# Exploring nanobody variants against a bacterial DUF1653 protein

The target is a bacterial protein containing a DUF1653 domain.

Target sequence: MIGGTYRHFKGNLYKVLAVAKHSETEARMVVYQKLYGEQDVWVRPYDMFLDMKETPEGFVKRFQLIQEI

The binding site spreads across strands and neighboring loops, mixing hydrophobic side chains with polar and charged ones. The binder is a nanobody, a single antibody domain with three binding loops, CDR1 to CDR3.

Starting nanobody: QWQLVESGGGLVQAGGSLRLSCTASGFTFSKLIDAWYRQTAGNEREWVALITDLGYIEYAKSVKGRFTISRDNAKNTVYLQMNSLKPEDTAVYYCATRDVSSDEAADSHWGQGTPVTVSS

The predicted pose of the binder on its target:
Amino acid sequence: MIGGTYRHFKGNLYKVLAVAKHSETEARMVVYQKLYGEQDVWVRPYDMFLDMKETPEGFVKRFQLIQEI
Amino acid sequence: QWQLVESGGGLVQAGGSLRLSCTASGFTFSKLIDAWYRQTAGNEREWVALITDLGYIEYAKSVKGRFTISRDNAKNTVYLQMNSLKPEDTAVYYCATRDVSSDEAADSHWGQGTPVTVSS
């Protein structure tokens, strides 16, 4: 996971930089960076990063691992 | 107005090679994510390869090591070099481009497609 390159189901590429803990809730958070545009860094709850999305073609991973370190 | 035009498809024997081209007019690829997809009859379009505006490149597992995506900004053209072709690579190939601006929901712009048939 950490250091891996992921393709978002809408076609964009991201790199996971870290898995952090939210200081107040202790929820695990995935920290990831766009590999396009301004390369801004985003955060998302761990379970949402790994979830499935419903599409007209069925269920797909929100983020598909493309390349490990 | 903008257009994407694919070319280079055709009939090829297994083990052969083809080079697909996608040329844009009315806009440039310099701030876009460019990708190739393919589609067989009765199936959804399958992602094949992409190149970001920053030059990051990734491939679907089924084509990695055999296909190469590249972009020539001076010619406003994206290429897909397909080597070691297999019958299962038979499909209509589409180029697509997506704006890298802030909107995750931005629609891709698609070409008309170029058919590729790989015979055994």

Residues are numbered sequentially along each chain, not by an antibody scheme. Initially, the binder's CDR2 lies against target L13, L35 and Y36, CDR1 meets N12 and Y36, CDR3 reaches K10, Y36 and G37, and the framework covers R7 and I66.

All structures and binding effects here are computational judgments about a predicted interface, not measurements. Each round tests a change on the current lead, the best design so far.

## Round 1: Y56F

With Y56F in place, the binder is predicted to roughly match the starting design, which remains the lead. In CDR2, Y56 rests against target L35. Phenylalanine keeps the ring without the hydroxyl, suggesting that the hydroxyl adds little, although the variant's pose is uncertain.

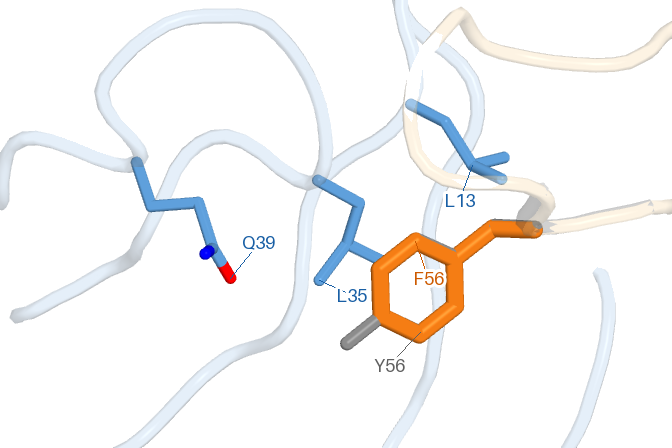
Y56F near target L13, L35 and Q39, with the old side chain gray, the new one orange and target residues blue. Here and below, any dashes link polar atoms that lie close in one sampled model; only those that persist from model to model count as bonds in the text.

## Round 2: E104K

The E104K variant's predicted affinity decreases, so the change is dropped. E104, in CDR3, only grazes target K10. Reversing its charge may create repulsion with that lysine, but there is no dependable model of the new complex to confirm this.

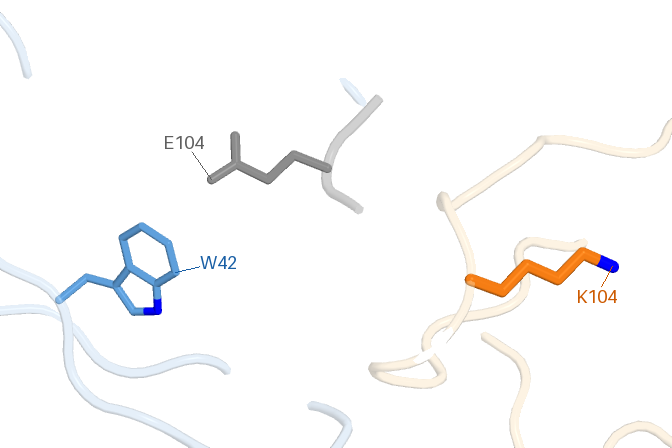
E104K laid onto the earlier design's pose, with target W42.

## Round 3: I33D

In the modelled complex, the I33D variant binds less favorably than the current lead. I33 in CDR1 sits against target N12 and Y36. The new contacts are unclear, but a short, charged aspartate is probably a poor substitute for a hydrophobic side chain beside an aromatic ring.

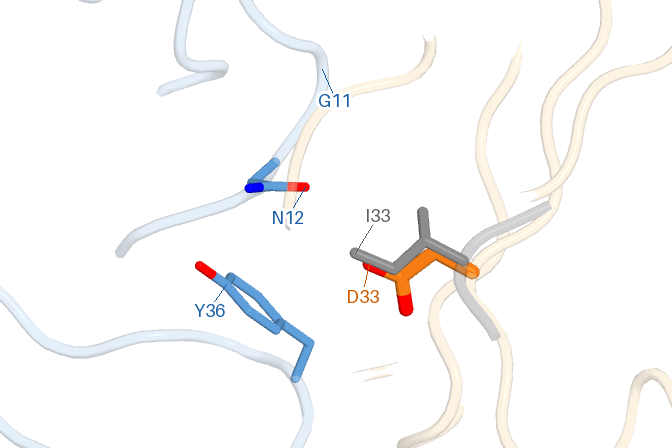
I33D overlaid on the earlier pose, with target G11, N12 and Y36.

## Round 4: E58R

At a first computational look, E58R seems to hurt binding. E58 in CDR2 contacts target T5, L13 and I66, a largely nonpolar patch. Arginine cannot be placed reliably, though its length and charge may suit this surface poorly.

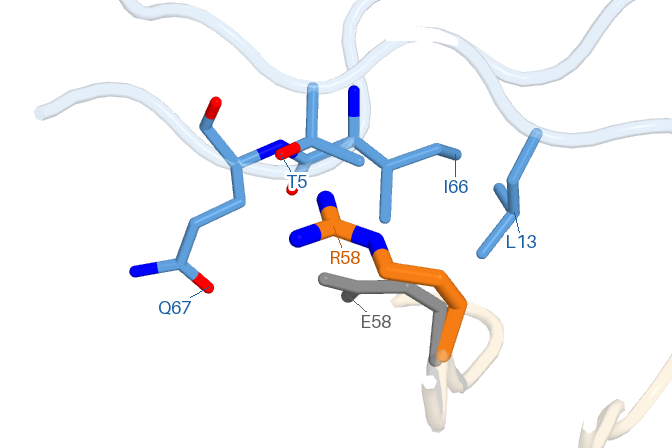
E58R overlaid on the earlier pose, with target T5, L13, I66 and Q67.

## Round 5: T52S

Judged against the current lead, T52S confers weaker predicted binding. T52 in CDR2 nestles among target L13, L35 and Y36 and hydrogen-bonds to the L35 backbone. Serine retains the hydroxyl but lacks the methyl group, so lost packing is a plausible cause, though the pose is unresolved.

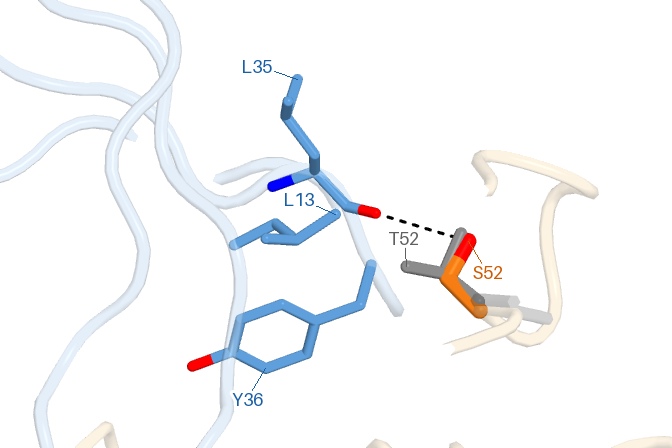
T52S with target L13, L35 and Y36.

## Round 6: L54F

With L54F in place, the binder is expected to underperform the current lead. L54 in CDR2 leans on target Y36 and Q39. Phenylalanine is also hydrophobic, but its larger, rigid ring may fit this loop less well. Where the ring settles is uncertain.

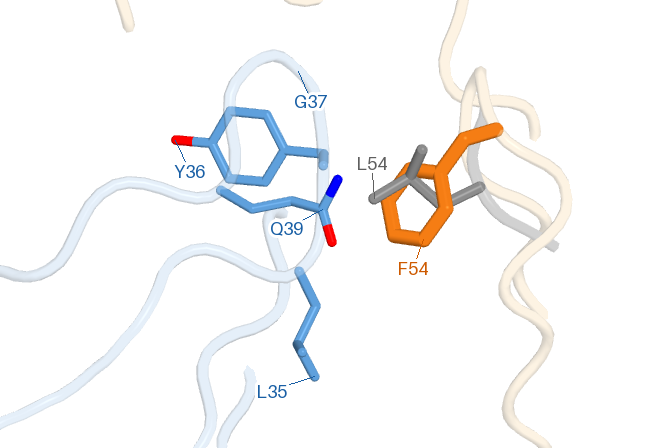
L54F with target L35, Y36, G37 and Q39.

## Round 7: E104S

The E104S variant's computed affinity falls, and the starting design stays in the lead. Serine removes the negative charge near target K10 and gives no trustworthy pose. Since lysine also fares worse, glutamate's charge may matter more than its faint contact suggests.

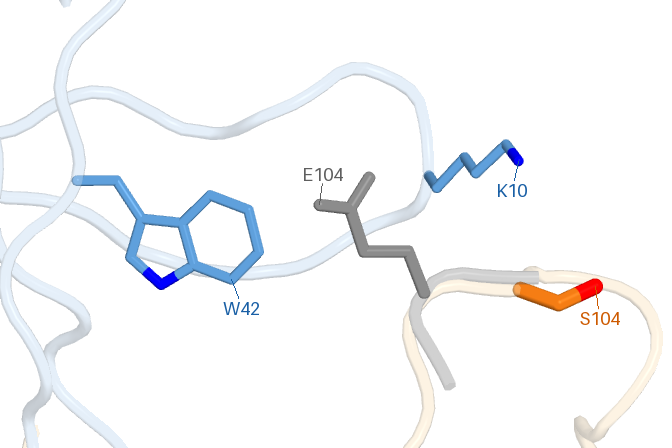
E104S overlaid on the earlier pose, with target K10 and W42.

## Round 8: E58V

In the modelled complex, the E58V variant binds far more favorably than the current lead and replaces it. Valine gives up glutamate's contact with target T5 but keeps L13 and I66. Together with the arginine result, this suggests that the patch prefers a compact, nonpolar partner, which avoids the cost of stripping water from a charge.

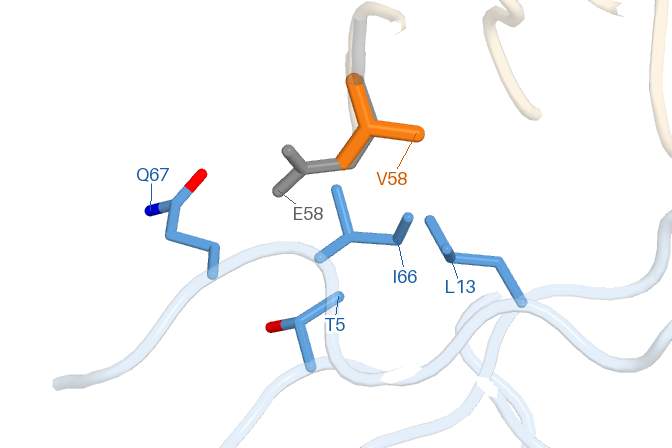
E58V with target T5, L13, I66 and Q67.

## Round 9: A105D

On a quick reading of the prediction, A105D seems to help binding greatly, and it joins E58V in the lead. A105 in CDR3 has no lasting target contact, while aspartate just brushes target H8, F9 and K10. A negative charge near K10 may help, or the loop may settle differently, but such slight contacts do not explain so large a gain.

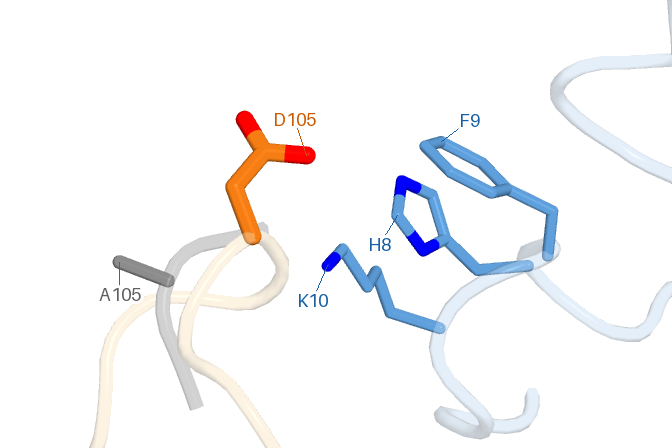
A105D with target H8, F9 and K10.

## Round 10: S101D

Judged against the current lead, S101D leaves predicted binding about the same and is not kept. Neither residue at this CDR3 position touches the target consistently. Extra negative charge apparently does not help everywhere in the loop.

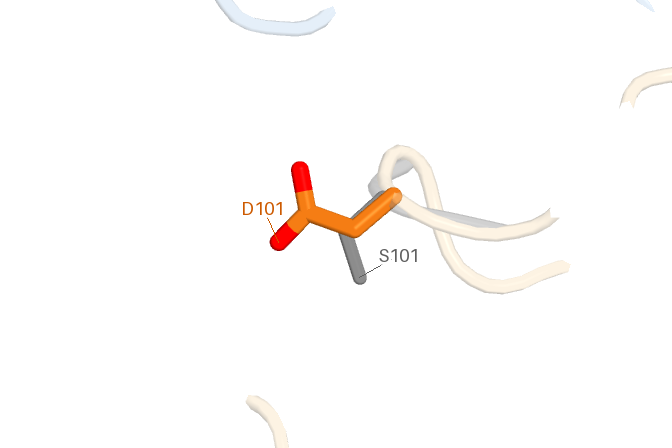
S101D, with no target residue close enough to draw.

## Round 11: D34L

With D34L in place, the binder is predicted to outperform the current lead, which becomes D34L/E58V/A105D. Neither aspartate nor leucine at this CDR1 position engages the target steadily, so contacts offer no explanation. Leucine might improve packing within the nanobody and thereby support its binding loops.

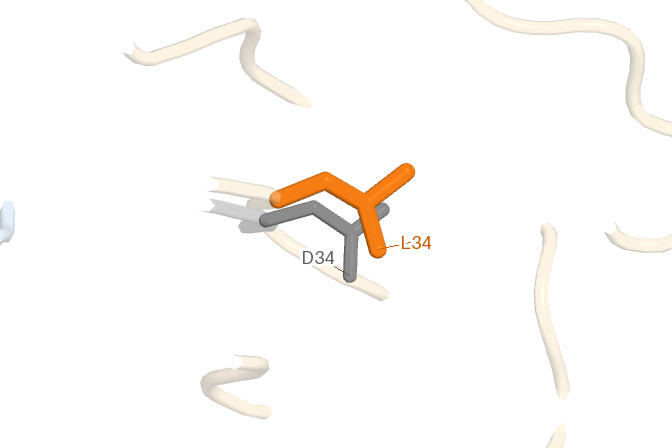
D34L, with no target residue near enough to show.

## Round 12: L50W

The L50W variant's predicted affinity drops sharply, so leucine stays. L50 in CDR2 lies against target R7 and L13. Tryptophan contacts target N12 and L13 and hydrogen-bonds to the G11 backbone, while binder R98 gains packing with N12.

However, binder Y37 loses its hydrogen bond to target R7, and binder I33 and T52 lose contact with target N12 and L13, respectively. The bulky ring appears to make room at its neighbors' expense.

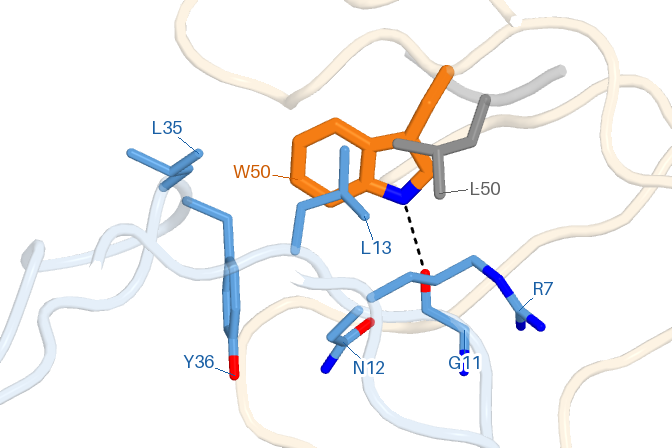
L50W with target R7, G11, N12, L13, L35 and Y36.

## Round 13: Y56L

In the modelled complex, the Y56L variant binds less favorably than the current lead and is set aside. Leucine still reaches target L35, but binder T52 no longer packs against that residue. Since phenylalanine is tolerated in the starting design, an aromatic ring here may help keep CDR2 seated.

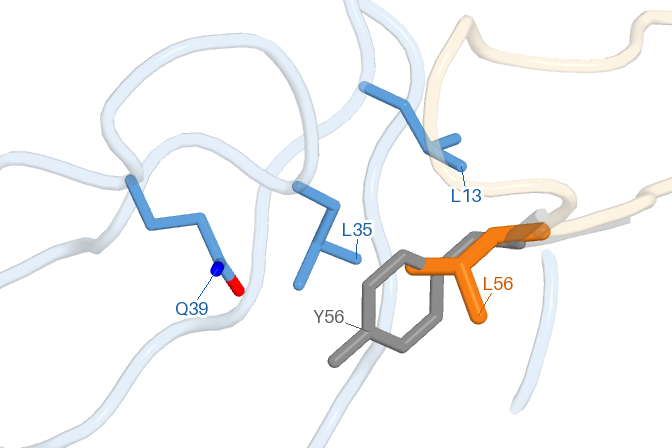
Y56L with target L13, L35 and Q39.

## Round 14: L50Y

At first pass, the prediction suggests that L50Y hurts binding badly. Tyrosine keeps leucine's contacts with target R7 and L13, reaches G11 and adds a hydrogen bond to R7. Yet binder I33 again loses target N12. Both large rings tried here seem to crowd the interface, and a new hydrogen bond rescues neither.

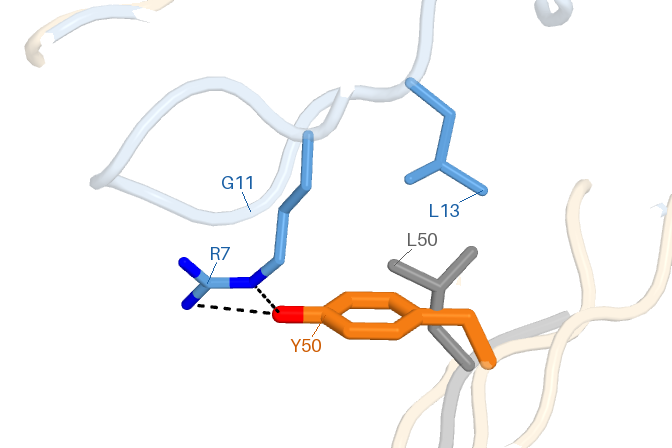
L50Y with target R7, G11 and L13.

## Round 15: E104D

Compared with the current lead, E104D confers diminished predicted binding. E104 is more engaged in this lead than in the starting design: it rests on target H8, hydrogen-bonds to Y14 and forms a salt bridge with R44. Aspartate retains only the H8 contact. It has the same charge but is one carbon shorter, so reach probably matters too.

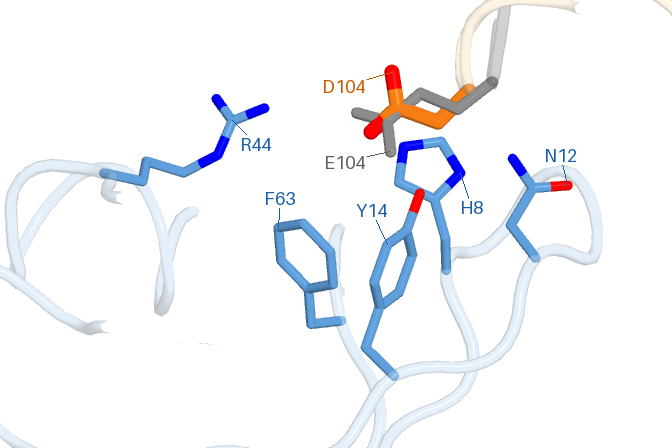
E104D with target H8, N12, Y14, R44 and F63.

## Round 16: E104L

With E104L in place, the binder is expected to fall far behind the current lead. Leucine touches target H8 and N12 but cannot form glutamate's bonds to Y14 and R44. Binder L50 also loses target R7. Removing the acidic group seems costlier than shortening the side chain, and E104 stays.

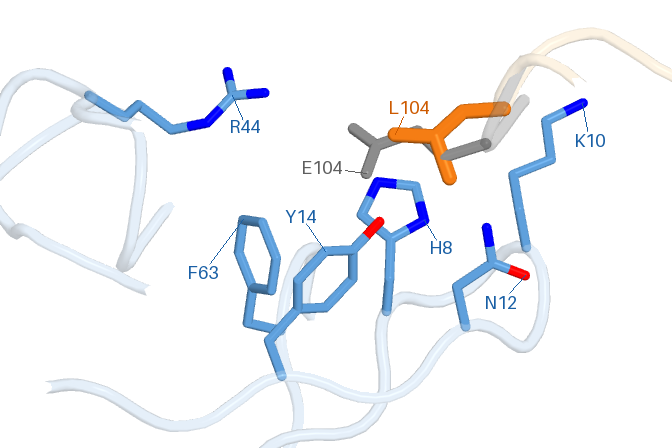
E104L with target H8, K10, N12, Y14, R44 and F63.

## Round 17: V100Y

The V100Y variant's computed affinity decreases steeply, so valine remains. Both residues contact target Y36 and G37 from CDR3, but with tyrosine, binder L50 separates from target R7. The extra bulk may shift how the nanobody sits, although the local contacts alone do not explain the loss.

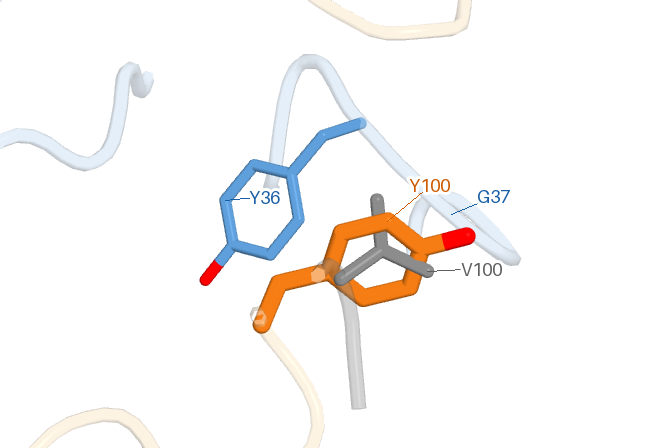
V100Y with target Y36 and G37.

## Round 18: D105P

In the modelled complex, the D105P variant binds far less favorably than the current lead. Proline presses against target K10, which aspartate only skims. Meanwhile, binder I33, L50 and E104 lose their packing with target N12, R7 and H8, respectively. Proline removes a charge and restricts the backbone, and either effect could disturb CDR3 and the wider interface.

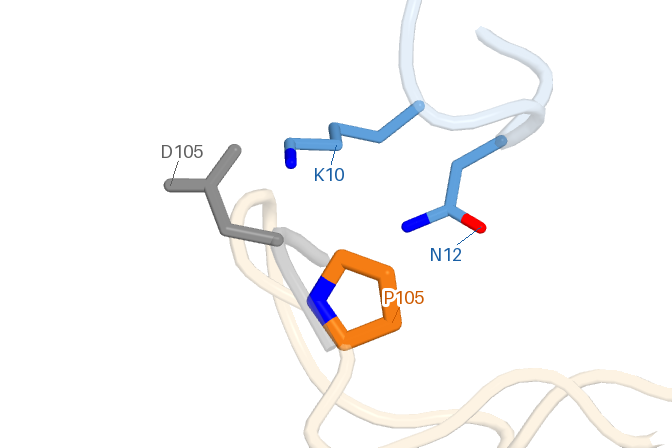
D105P with target K10 and N12, the old binder laid onto the new pose.

## The resulting design

The best design in the series is D34L/E58V/A105D, predicted to bind far better than the start and modelled with a confident interface.

Final nanobody: QWQLVESGGGLVQAGGSLRLSCTASGFTFSKLILAWYRQTAGNEREWVALITDLGYIVYAKSVKGRFTISRDNAKNTVYLQMNSLKPEDTAVYYCATRDVSSDEDADSHWGQGTPVTVSS

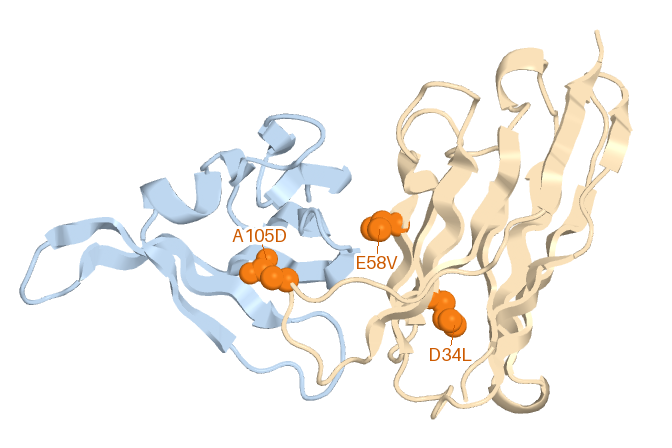
The whole final complex, with the target pale blue, the binder pale orange and the D34L/E58V/A105D side chains as orange spheres.

## What this target wants from a binder

The predictions favor closely fitted, mostly nonpolar side chains over target L13, L35, Y36 and I66. On the binder, that means hydrophobic I33, modestly sized L50, L54, V58 and V100, threonine at 52 and an aromatic ring at 56. Framework Y37 and W47 engage target R7, though neither is varied here.

In CDR3, they favor well-placed negative charge: a glutamate at 104 long enough to reach target Y14 and R44, and an aspartate at 105. In the final model, binder D107 also forms a salt bridge with target K10, and binder R98 hydrogen-bonds to target N12 and the K10 backbone. Leucine is preferred to aspartate at binder position 34, perhaps indirectly.

The predictions disfavor aromatic bulk at binder positions 50, 54 and 100, aspartate at 33, charge at 58, a shorter or nonacidic residue at 104, and proline at 105. Judge any new contact alongside what its neighbors lose.